Researcher: The target is a 3'-5' exonuclease from a Magnetococcales bacterium, possibly just one domain of it.

Its sequence is: MARVGPEGSEPGRGRREGSGGEGNSPSAVGGEGLSLPAEYAAKLSKDEINRLPIRRWEGPVQVIEDEAGMERALRELVRERILGFDTETKPVFKKGVTHPPALVQLATASTVYLFRLGHLTDHSGLSCLLEDAGVLKVGVGLGEDAKRLRDVFSFEINGMVDLGEAACRVGLASRGLRSLAATFFRCRISKRAQCSNWESRELKPFQITYAATDAWISRELFLFMQGLGLFDPDPLVGGRCAS

The starting minibinder is: MTKEFKFTFPELGLTLTALVIPEDPEENDYYLMFRLEDGTVIVVPVPDRPPTEEEVKKIIKKYLKRYLKRE

Computed backbone of the complex, before any changes:
Amino acid sequence: MARVGPEGSEPGRGRREGSGGEGNSPSAVGGEGLSLPAEYAAKLSKDEINRLPIRRWEGPVQVIEDEAGMERALRELVRERILGFDTETKPVFKKGVTHPPALVQLATASTVYLFRLGHLTDHSGLSCLLEDAGVLKVGVGLGEDAKRLRDVFSFEINGMVDLGEAACRVGLASRGLRSLAATFFRCRISKRAQCSNWESRELKPFQITYAATDAWISRELFLFMQGLGLFDPDPLVGGRCAS
Amino acid sequence: MTKEFKFTFPELGLTLTALVIPEDPEENDYYLMFRLEDGTVIVVPVPDRPPTEEEVKKIIKKYLKRYLKRE
Repeated sequence: MARVGPEGSEPGRGRREGSGGEGNSPSAVGGEGLSLPAEYAAKLSKDEINRLPIRRWEGPVQVIEDEAGMERALRELVRERILGFDTETKPVFKKGVTHPPALVQLATASTVYLFRLGHLTDHSGLSCLLEDAGVLKVGVGLGEDAKRLRDVFSFEINGMVDLGEAACRVGLASRGLRSLAATFFRCRISKRAQCSNWESRELKPFQITYAATDAWISRELFLFMQGLGLFDPDPLVGGRCAS
Repeated sequence: MTKEFKFTFPELGLTLTALVIPEDPEENDYYLMFRLEDGTVIVVPVPDRPPTEEEVKKIIKKYLKRYLKRE
């Protein structure tokens, strides 16, 4: 259970831009009003994170492997304003080999959709949804995900909100999804399926749960951080760390 | 060791198969997985011990009730 602490975690003027002391120049300095409650400011060690209770997505998942499934999913997804976003790619263990993104995950409040890109022949509906800046795609490390999707599938992704960049803006040392979940939700998210074969003919239950959890928790983190005032209240396009 | 259960829900006109799949024998974690007619997959972690047939049916009813309410 995450606590919403007092505003105004200002580390003071002790941090310098680009040099020792504090690394990034995080500041919740007057005027702009961006502040992180003190309870979230400290970086958790790996041991501390490992002792936290695990959280997983336990709701419905739609695994989209054909065009009928795609059509049904898109009818629901176009109604959304905020989608948790992630991708999965089969790991590379051999130099010179690359794999295309195998999976795109989109999470709503009630359902997570897993699009198996290699099983779909027409990606245009998904591409249109990703291009729609009116629908936020929230997650961590979105720039790398967007680059791979653009390079392989020519998907253009708009409306991205990177939670790690937002964390950077308010001075958090750790920007990864698991660190953010530990920081804000005092929970641990498993990495077990991270290096599994995402191109398998059928996804295993642990892969389904893993992929769904990452997208779902990204959406939950966005909403929580938004409630703390860490994102620009202007139309759903704010919230980048350097903005 | 995967266990399979078949259920009929006459009030919903639905028959489905549910699988209870060990996730990690060392942690005694299991997954309950079932598929709806529209292709939706429900994967529910079941910690600590394998669920009984009665428990599986209860879990499925809970999700079907939620699924139907959204229609």

Where is the site?

Modeller: It covers the target's strand from Val61 to Ile64, the flanking loops, and a helical patch around Pro205. The binder's fourth strand lies alongside that strand. All structures and effects here come from prediction, and no experiment confirms them.

Researcher: Take leucine in place of the binder's Val41, whose backbone hydrogen-bonds to target Val61. What happens?

Modeller: Predicted affinity is far higher, and this variant becomes the reference. The binder shifts, so Leu41 pairs its backbone with target Val63 and rests against that side chain. Binder Arg35 gains a salt bridge to target Glu65, and binder Asp38 meets target Ala68, though some earlier contacts go. The longer hydrophobic side chain probably favors this new strand alignment.

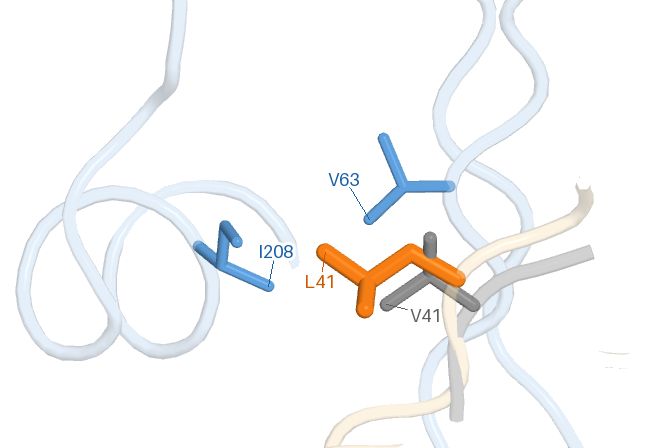
Leucine in place of Val41 near target Val63 and Ile208, with the old binder laid onto the new pose, the old side chain gray, the new one orange and target residues blue. These views use one predicted model apiece and draw its polar contacts as dashes; some don't hold up in repeat predictions, and the text doesn't count them.

Researcher: What about alanine in place of Glu26 and methionine in place of Asn28? Neither original has a steady target contact.

Modeller: The pair is predicted to be harmless but no help, so the reference stays. The new residues also stay clear of the target, which probably explains it.

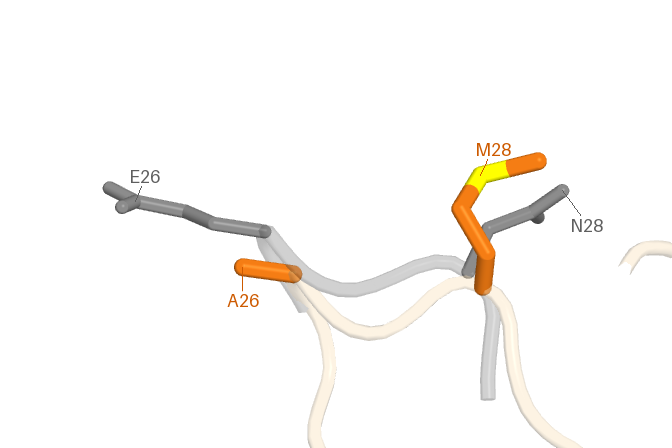
Alanine in place of Glu26 and methionine in place of Asn28, with no target residue close enough to draw.

Researcher: And valine in place of Ile60 with alanine in place of Leu68, also without steady contacts?

Modeller: Computed binding hardly moves, and neither swap is kept. Both smaller side chains remain off the interface, where trimming seems tolerated.

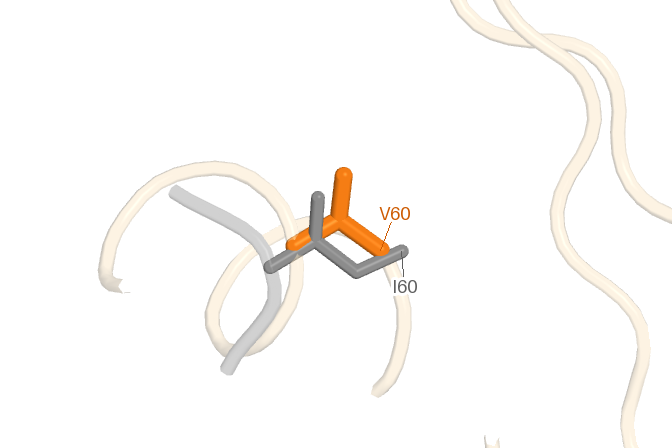
Valine in place of Ile60, with no target residue near enough to show.

Researcher: Consider alanine in place of Tyr31, histidine in place of Tyr63 and serine in place of Arg70. Tyr31 lies against target Pro205 and Thr209, Tyr63 against target Pro60, and Arg70 near the like-charged target Arg79.

Modeller: Together they are predicted to impair binding and are dropped. Ala31 keeps the proline contact but loses the threonine, His63 still meets its proline, and Ser70 has no steady partner. Lost aromatic surface is a plausible cause, though no swap is isolated.

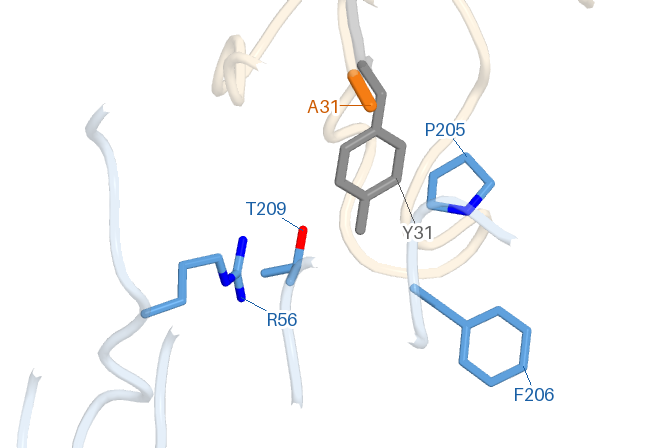
Alanine in place of Tyr31, with target Arg56, Pro205, Phe206 and Thr209.

Researcher: What of arginine in place of Gly39, valine in place of Ile42 and glutamine in place of Glu71? Gly39 grazes target Asp66, Ile42 leans on target Gln62, and Glu71 has no steady contact.

Modeller: This variant is predicted to destabilize the complex severely, so the reference holds. The binder cannot be placed reliably, leaving no contacts to interpret and no way yet to assign blame.

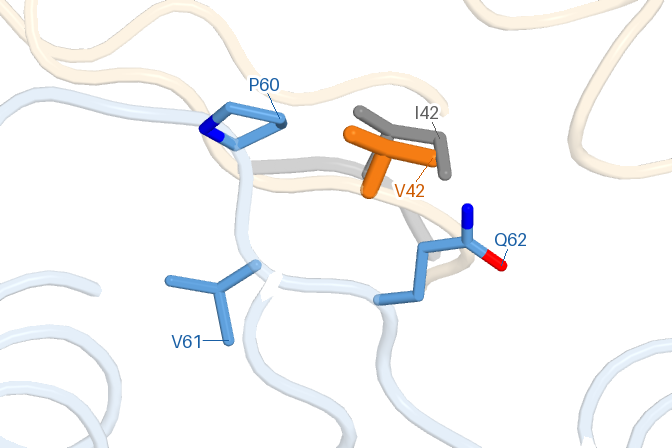
Valine in place of Ile42, beside target Pro60, Val61 and Gln62.

Researcher: Suppose we have glutamate in place of Arg35, which pairs with target Glu65, and histidine in place of Pro45, which touches target Glu58.

Modeller: Computed binding goes down sharply, and both are discarded. No dependable pose emerges. Glu35 would face an acid where arginine offered attraction, and losing proline could loosen the strand; either might contribute.

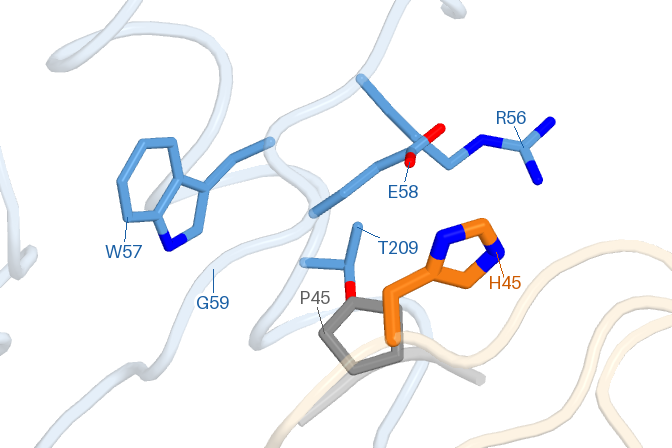
Histidine in place of Pro45, near target Arg56, Trp57, Glu58 and Gly59.

Researcher: How about aspartate in place of Glu23, isoleucine in place of Met33 and glutamate in place of Leu41? The originals form a salt bridge with target Arg192, touch target Pro205 and pair with target Val63, respectively.

Modeller: Predicted affinity is much lower, and the reference stands. The binder's position is uncertain. I suspect the charge introduced beside hydrophobic target Val63, but the other swaps could matter too.

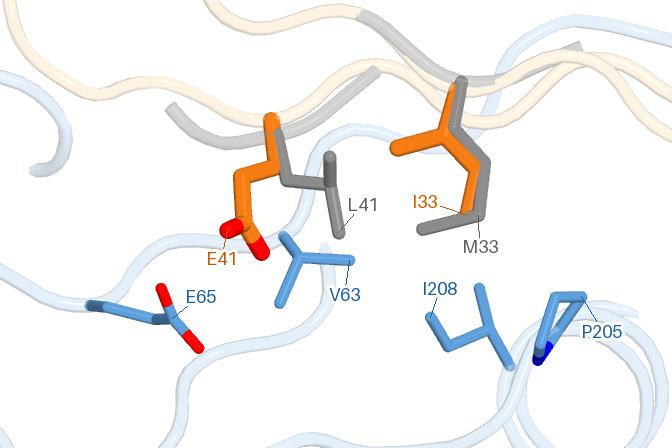
Glutamate in place of Leu41 and isoleucine in place of Met33, laid onto the earlier pose near target Val63, Glu65, Pro205 and Ile208.

Researcher: What does glutamine in place of Glu71 do alone, given that the glutamate has no steady partner?

Modeller: It is predicted to be very harmful and is not kept. Gln71 brushes target Arg72, while binder Asp38 leaves target Ala68. The contacts don't explain so large a loss, though removing a negative charge near target arginines might matter. This swap could account for the earlier triple variant containing it.

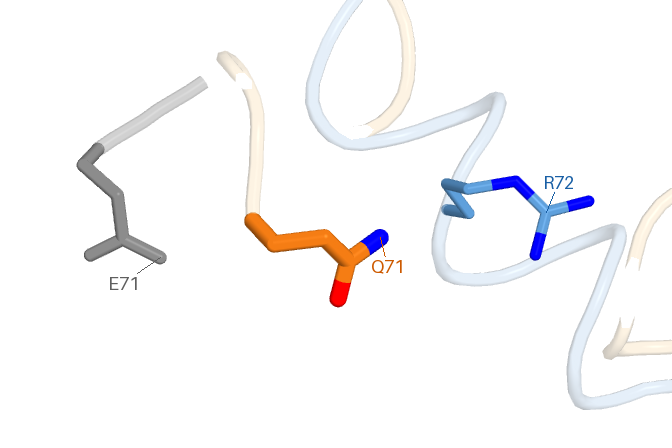
Glutamine in place of Glu71 near target Arg72, with the old binder laid onto the new pose.

Researcher: Take glycine in place of Leu36, which skims target Arg72, and phenylalanine in place of Tyr67, which touches and hydrogen-bonds to target Gln62.

Modeller: They are predicted to impair binding greatly, so we keep the reference. Phe67 still touches the glutamine but lacks the hydroxyl for that bond. Gly36 has no steady contact, and binder Asp38 and Ile42 lose contacts too. The missing hydroxyl or a floppier strand could be responsible.

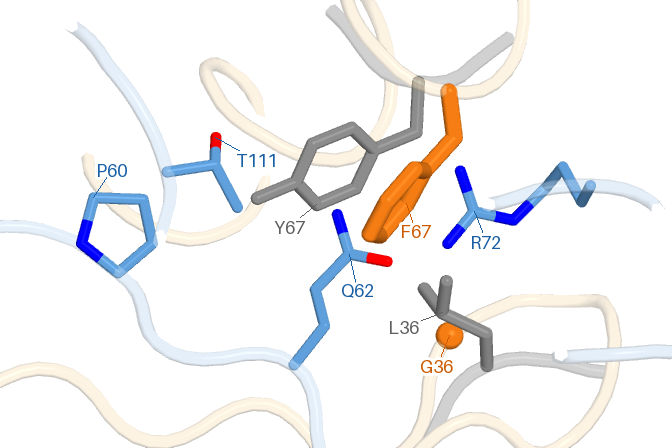
Phenylalanine in place of Tyr67 and glycine in place of Leu36, with target Pro60, Gln62, Arg72 and Thr111.

Researcher: And tyrosine in place of Val43 with methionine in place of Pro47? Val43 bonds through its backbone to target Val61 and nestles against target Ile208; Pro47 only brushes target Arg56 and Glu58.

Modeller: Computed binding falls steeply, and both are set aside. There is no trustworthy pose to inspect. Tyrosine may be too large for the valine's space, although the proline's loss is not tested separately.

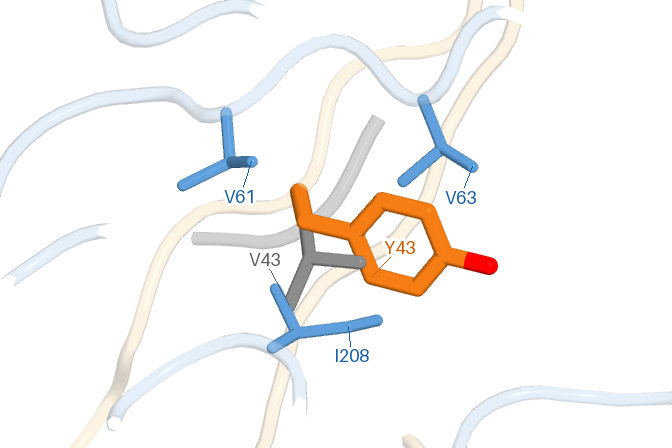
Tyrosine in place of Val43, near target Val61, Val63 and Ile208.

Researcher: What about tyrosine in place of Val44, which sits against target Pro60?

Modeller: That swap is predicted to destabilize the complex substantially and is left behind. Tyr44 reaches target Gly59 as well as Pro60, but binder Tyr67 stops resting on target Gln62, and binder Asp38 leaves target Ala68. The bulky ring seems to disturb the surrounding fit.

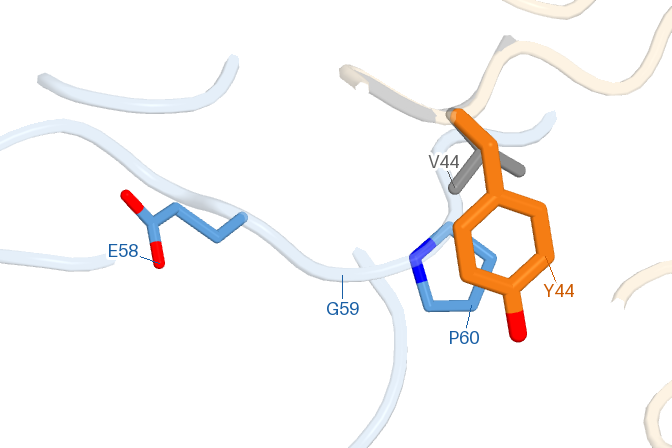
Tyrosine in place of Val44, beside target Glu58, Gly59 and Pro60.

Researcher: Consider asparagine in place of Asp24, which has no steady contact, and serine in place of Arg70, the residue near target Arg79.

Modeller: This pair is predicted to improve binding and gives the new reference. Asn24 lightly touches target Arg192, and Ser70 target Glu76. Relief of repulsion between the arginines is plausible, though Asn24 may contribute. It also suggests that the earlier loss involving Ser70 came from the accompanying tyrosine swaps.

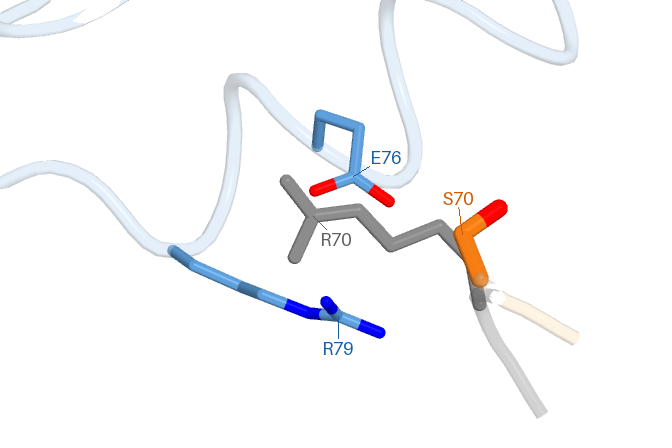
Serine in place of Arg70, with target Glu76 and Arg79.

Researcher: What of valine in place of Leu16, glutamine in place of Met33 and valine in place of Ile60? Only Met33 has a steady contact, with target Pro205.

Modeller: Predicted affinity is higher, and all three carry forward into the reference. Gln33 only grazes the proline, and neither valine makes a steady contact. Binder Tyr67 gains a hydrogen bond to target Thr111, while binder Glu71 loses a salt bridge to target Arg75. That hydrogen bond also appears in neutral variants, so the contacts leave the gain unexplained.

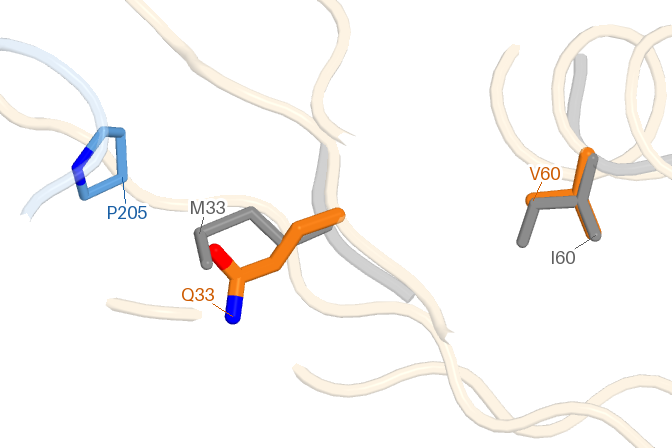
Glutamine in place of Met33 and valine in place of Ile60, with target Pro205.

Researcher: And arginine in place of Gly39 alone? The glycine now has no steady contact.

Modeller: Computed binding is about level, so the reference stays. Arg39 brushes target Val63, Glu65 and Asp66 without forming a salt bridge, and binder Asp38 comes near the like-charged target Asp66. Any attraction may be too loose to count, or may be offset.

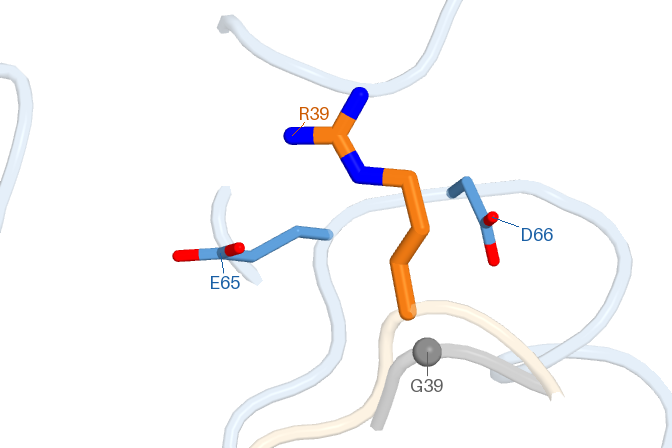
Arginine in place of Gly39, near target Glu65 and Asp66.

Researcher: Suppose we have leucine in place of Tyr31, methionine in place of Leu41 and methionine in place of Val44. Tyr31 hydrogen-bonds to target Arg56 and touches target Pro205 and Thr209; Leu41 pairs with target Val63, and Val44 meets target Pro60.

Modeller: The set is predicted to be strongly harmful and is dropped. Both methionines retain the old contacts, but Leu31 keeps only the proline. Binder Tyr67 also loses target Gln62 and Thr111. Losing the ring and hydroxyl at 31, or adding length at 44, would fit earlier variants, but neither is isolated here.

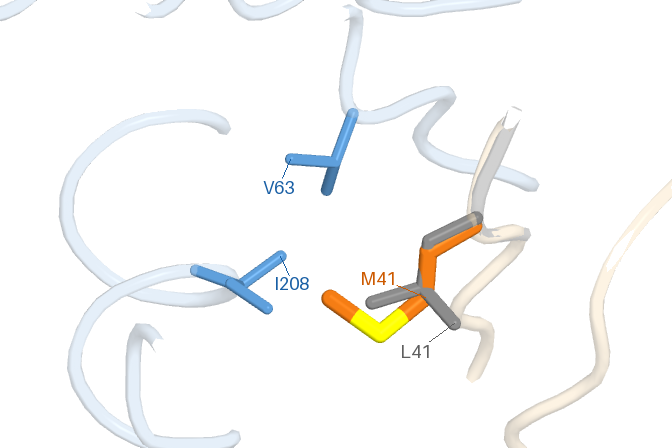
Methionine in place of Leu41, beside target Val63 and Ile208.

Researcher: How about tyrosine in place of Thr40 and asparagine in place of Val43? Thr40 touches target Gln62 and Ile64 and hydrogen-bonds to target Arg72; Val43 pairs with target Val61 and touches target Ile208.

Modeller: Predicted affinity is far lower, and the reference remains. The binder shifts, with Tyr40 against target Pro60, Gln62 and Thr111, and Asn43 hydrogen-bonding to target Thr209 and the Pro205 backbone. The pairing with target Val61 disappears, as do the salt bridges from binder Asp29 to target Arg56 and binder Arg35 to target Glu65. The new bonds apparently cannot make up for the lost alignment.

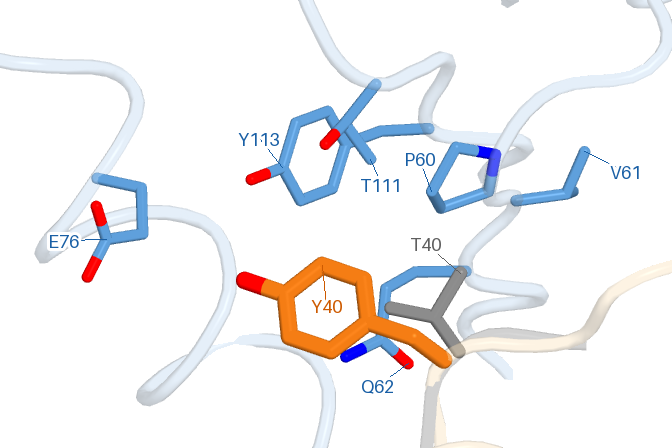
Tyrosine in place of Thr40 near target Pro60, Gln62 and Thr111, with the old binder laid onto the new pose.

Researcher: What does valine in place of Ile42, which leans on target Gln62, do alone?

Modeller: It is predicted to be harmless, with no gain, and is not adopted. Val42 lightly touches target Pro60, Val61 and Gln62. A smaller branched side chain seems sufficient, which again points to Gln71 in the triple variant they shared.

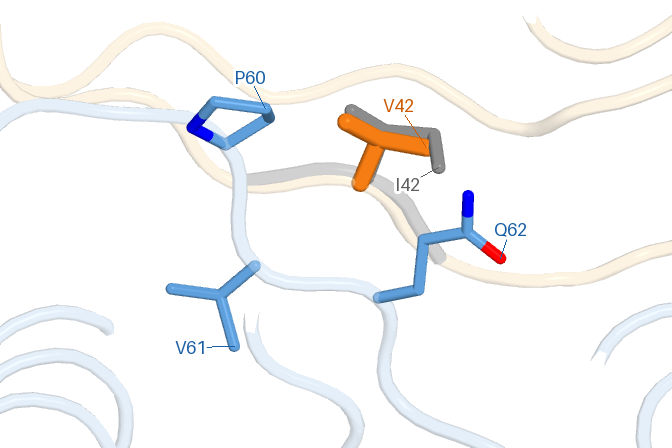
Valine in place of Ile42, with target Pro60, Val61 and Gln62.

Researcher: And asparagine in place of Asp38 with glycine in place of Leu41? Asp38 touches target Ala68 and forms a salt bridge with target Arg72; Leu41 pairs with target Val63.

Modeller: Computed binding goes down heavily, so neither is kept. No reliable pose is found. Asparagine gives up the charge, while glycine removes the hydrophobic side chain and may loosen the strand. Either could explain the loss.

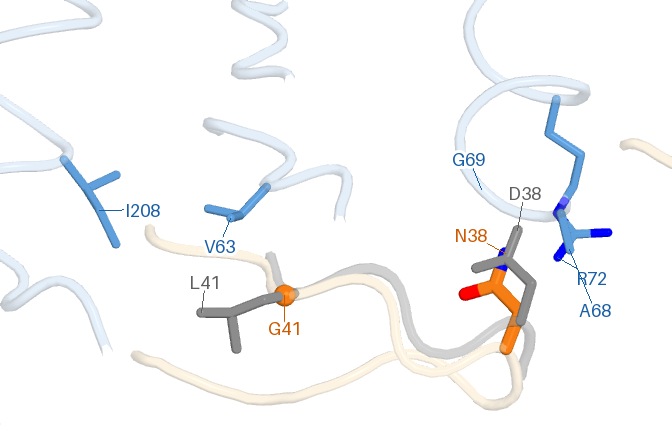
Glycine in place of Leu41 and asparagine in place of Asp38, with target Val63, Ala68, Arg72 and Ile208.

Researcher: Which design is best overall?

Modeller: The current reference, carrying Val16, Asn24, Gln33, Leu41, Val60 and Ser70. Its predicted affinity is far above the start's, and its interface is modelled with confidence.

Its sequence is: MTKEFKFTFPELGLTVTALVIPENPEENDYYLQFRLEDGTLIVVPVPDRPPTEEEVKKIVKKYLKRYLKSE

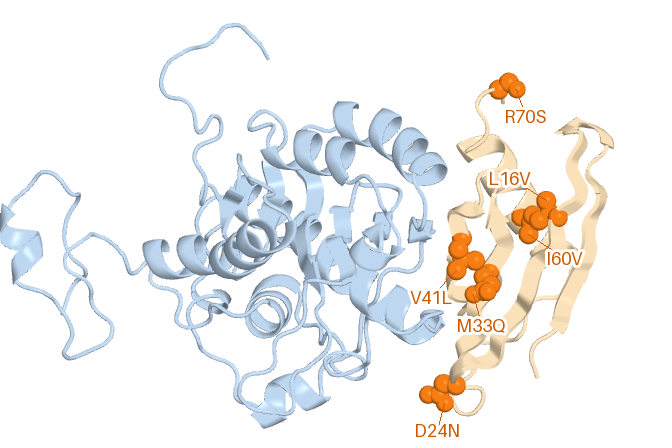
The final complex, with the target pale blue, the binder pale orange and side chains that differ from the start as orange spheres.

Researcher: So what does this target want from a binder?

Modeller: The predictions favor a binder strand paired with target Val61 and Val63, with leucine at 41 against target Val63 and compact valines at 43 and 44 against target Ile208 and Pro60. Position 42 accepts isoleucine or valine.

Around that strand, the favored design has Tyr31 at target Arg56, Pro205 and Thr209, Tyr63 at target Pro60, Tyr67 at target Gln62 and Thr111, and Thr40 bonding to target Arg72. Binder Asp29, Arg35 and Asp38 complement the charges of target Arg56, Glu65 and Arg72, respectively. Support for these comes from modelled contacts and combined swaps, so individual contributions remain uncertain.

The predictions argue most directly against tyrosine at 44 and glutamine at 71. More tentatively, they disfavor charge or glycine at 41, bulky or polar residues at 43, and a positive side chain near target Arg79.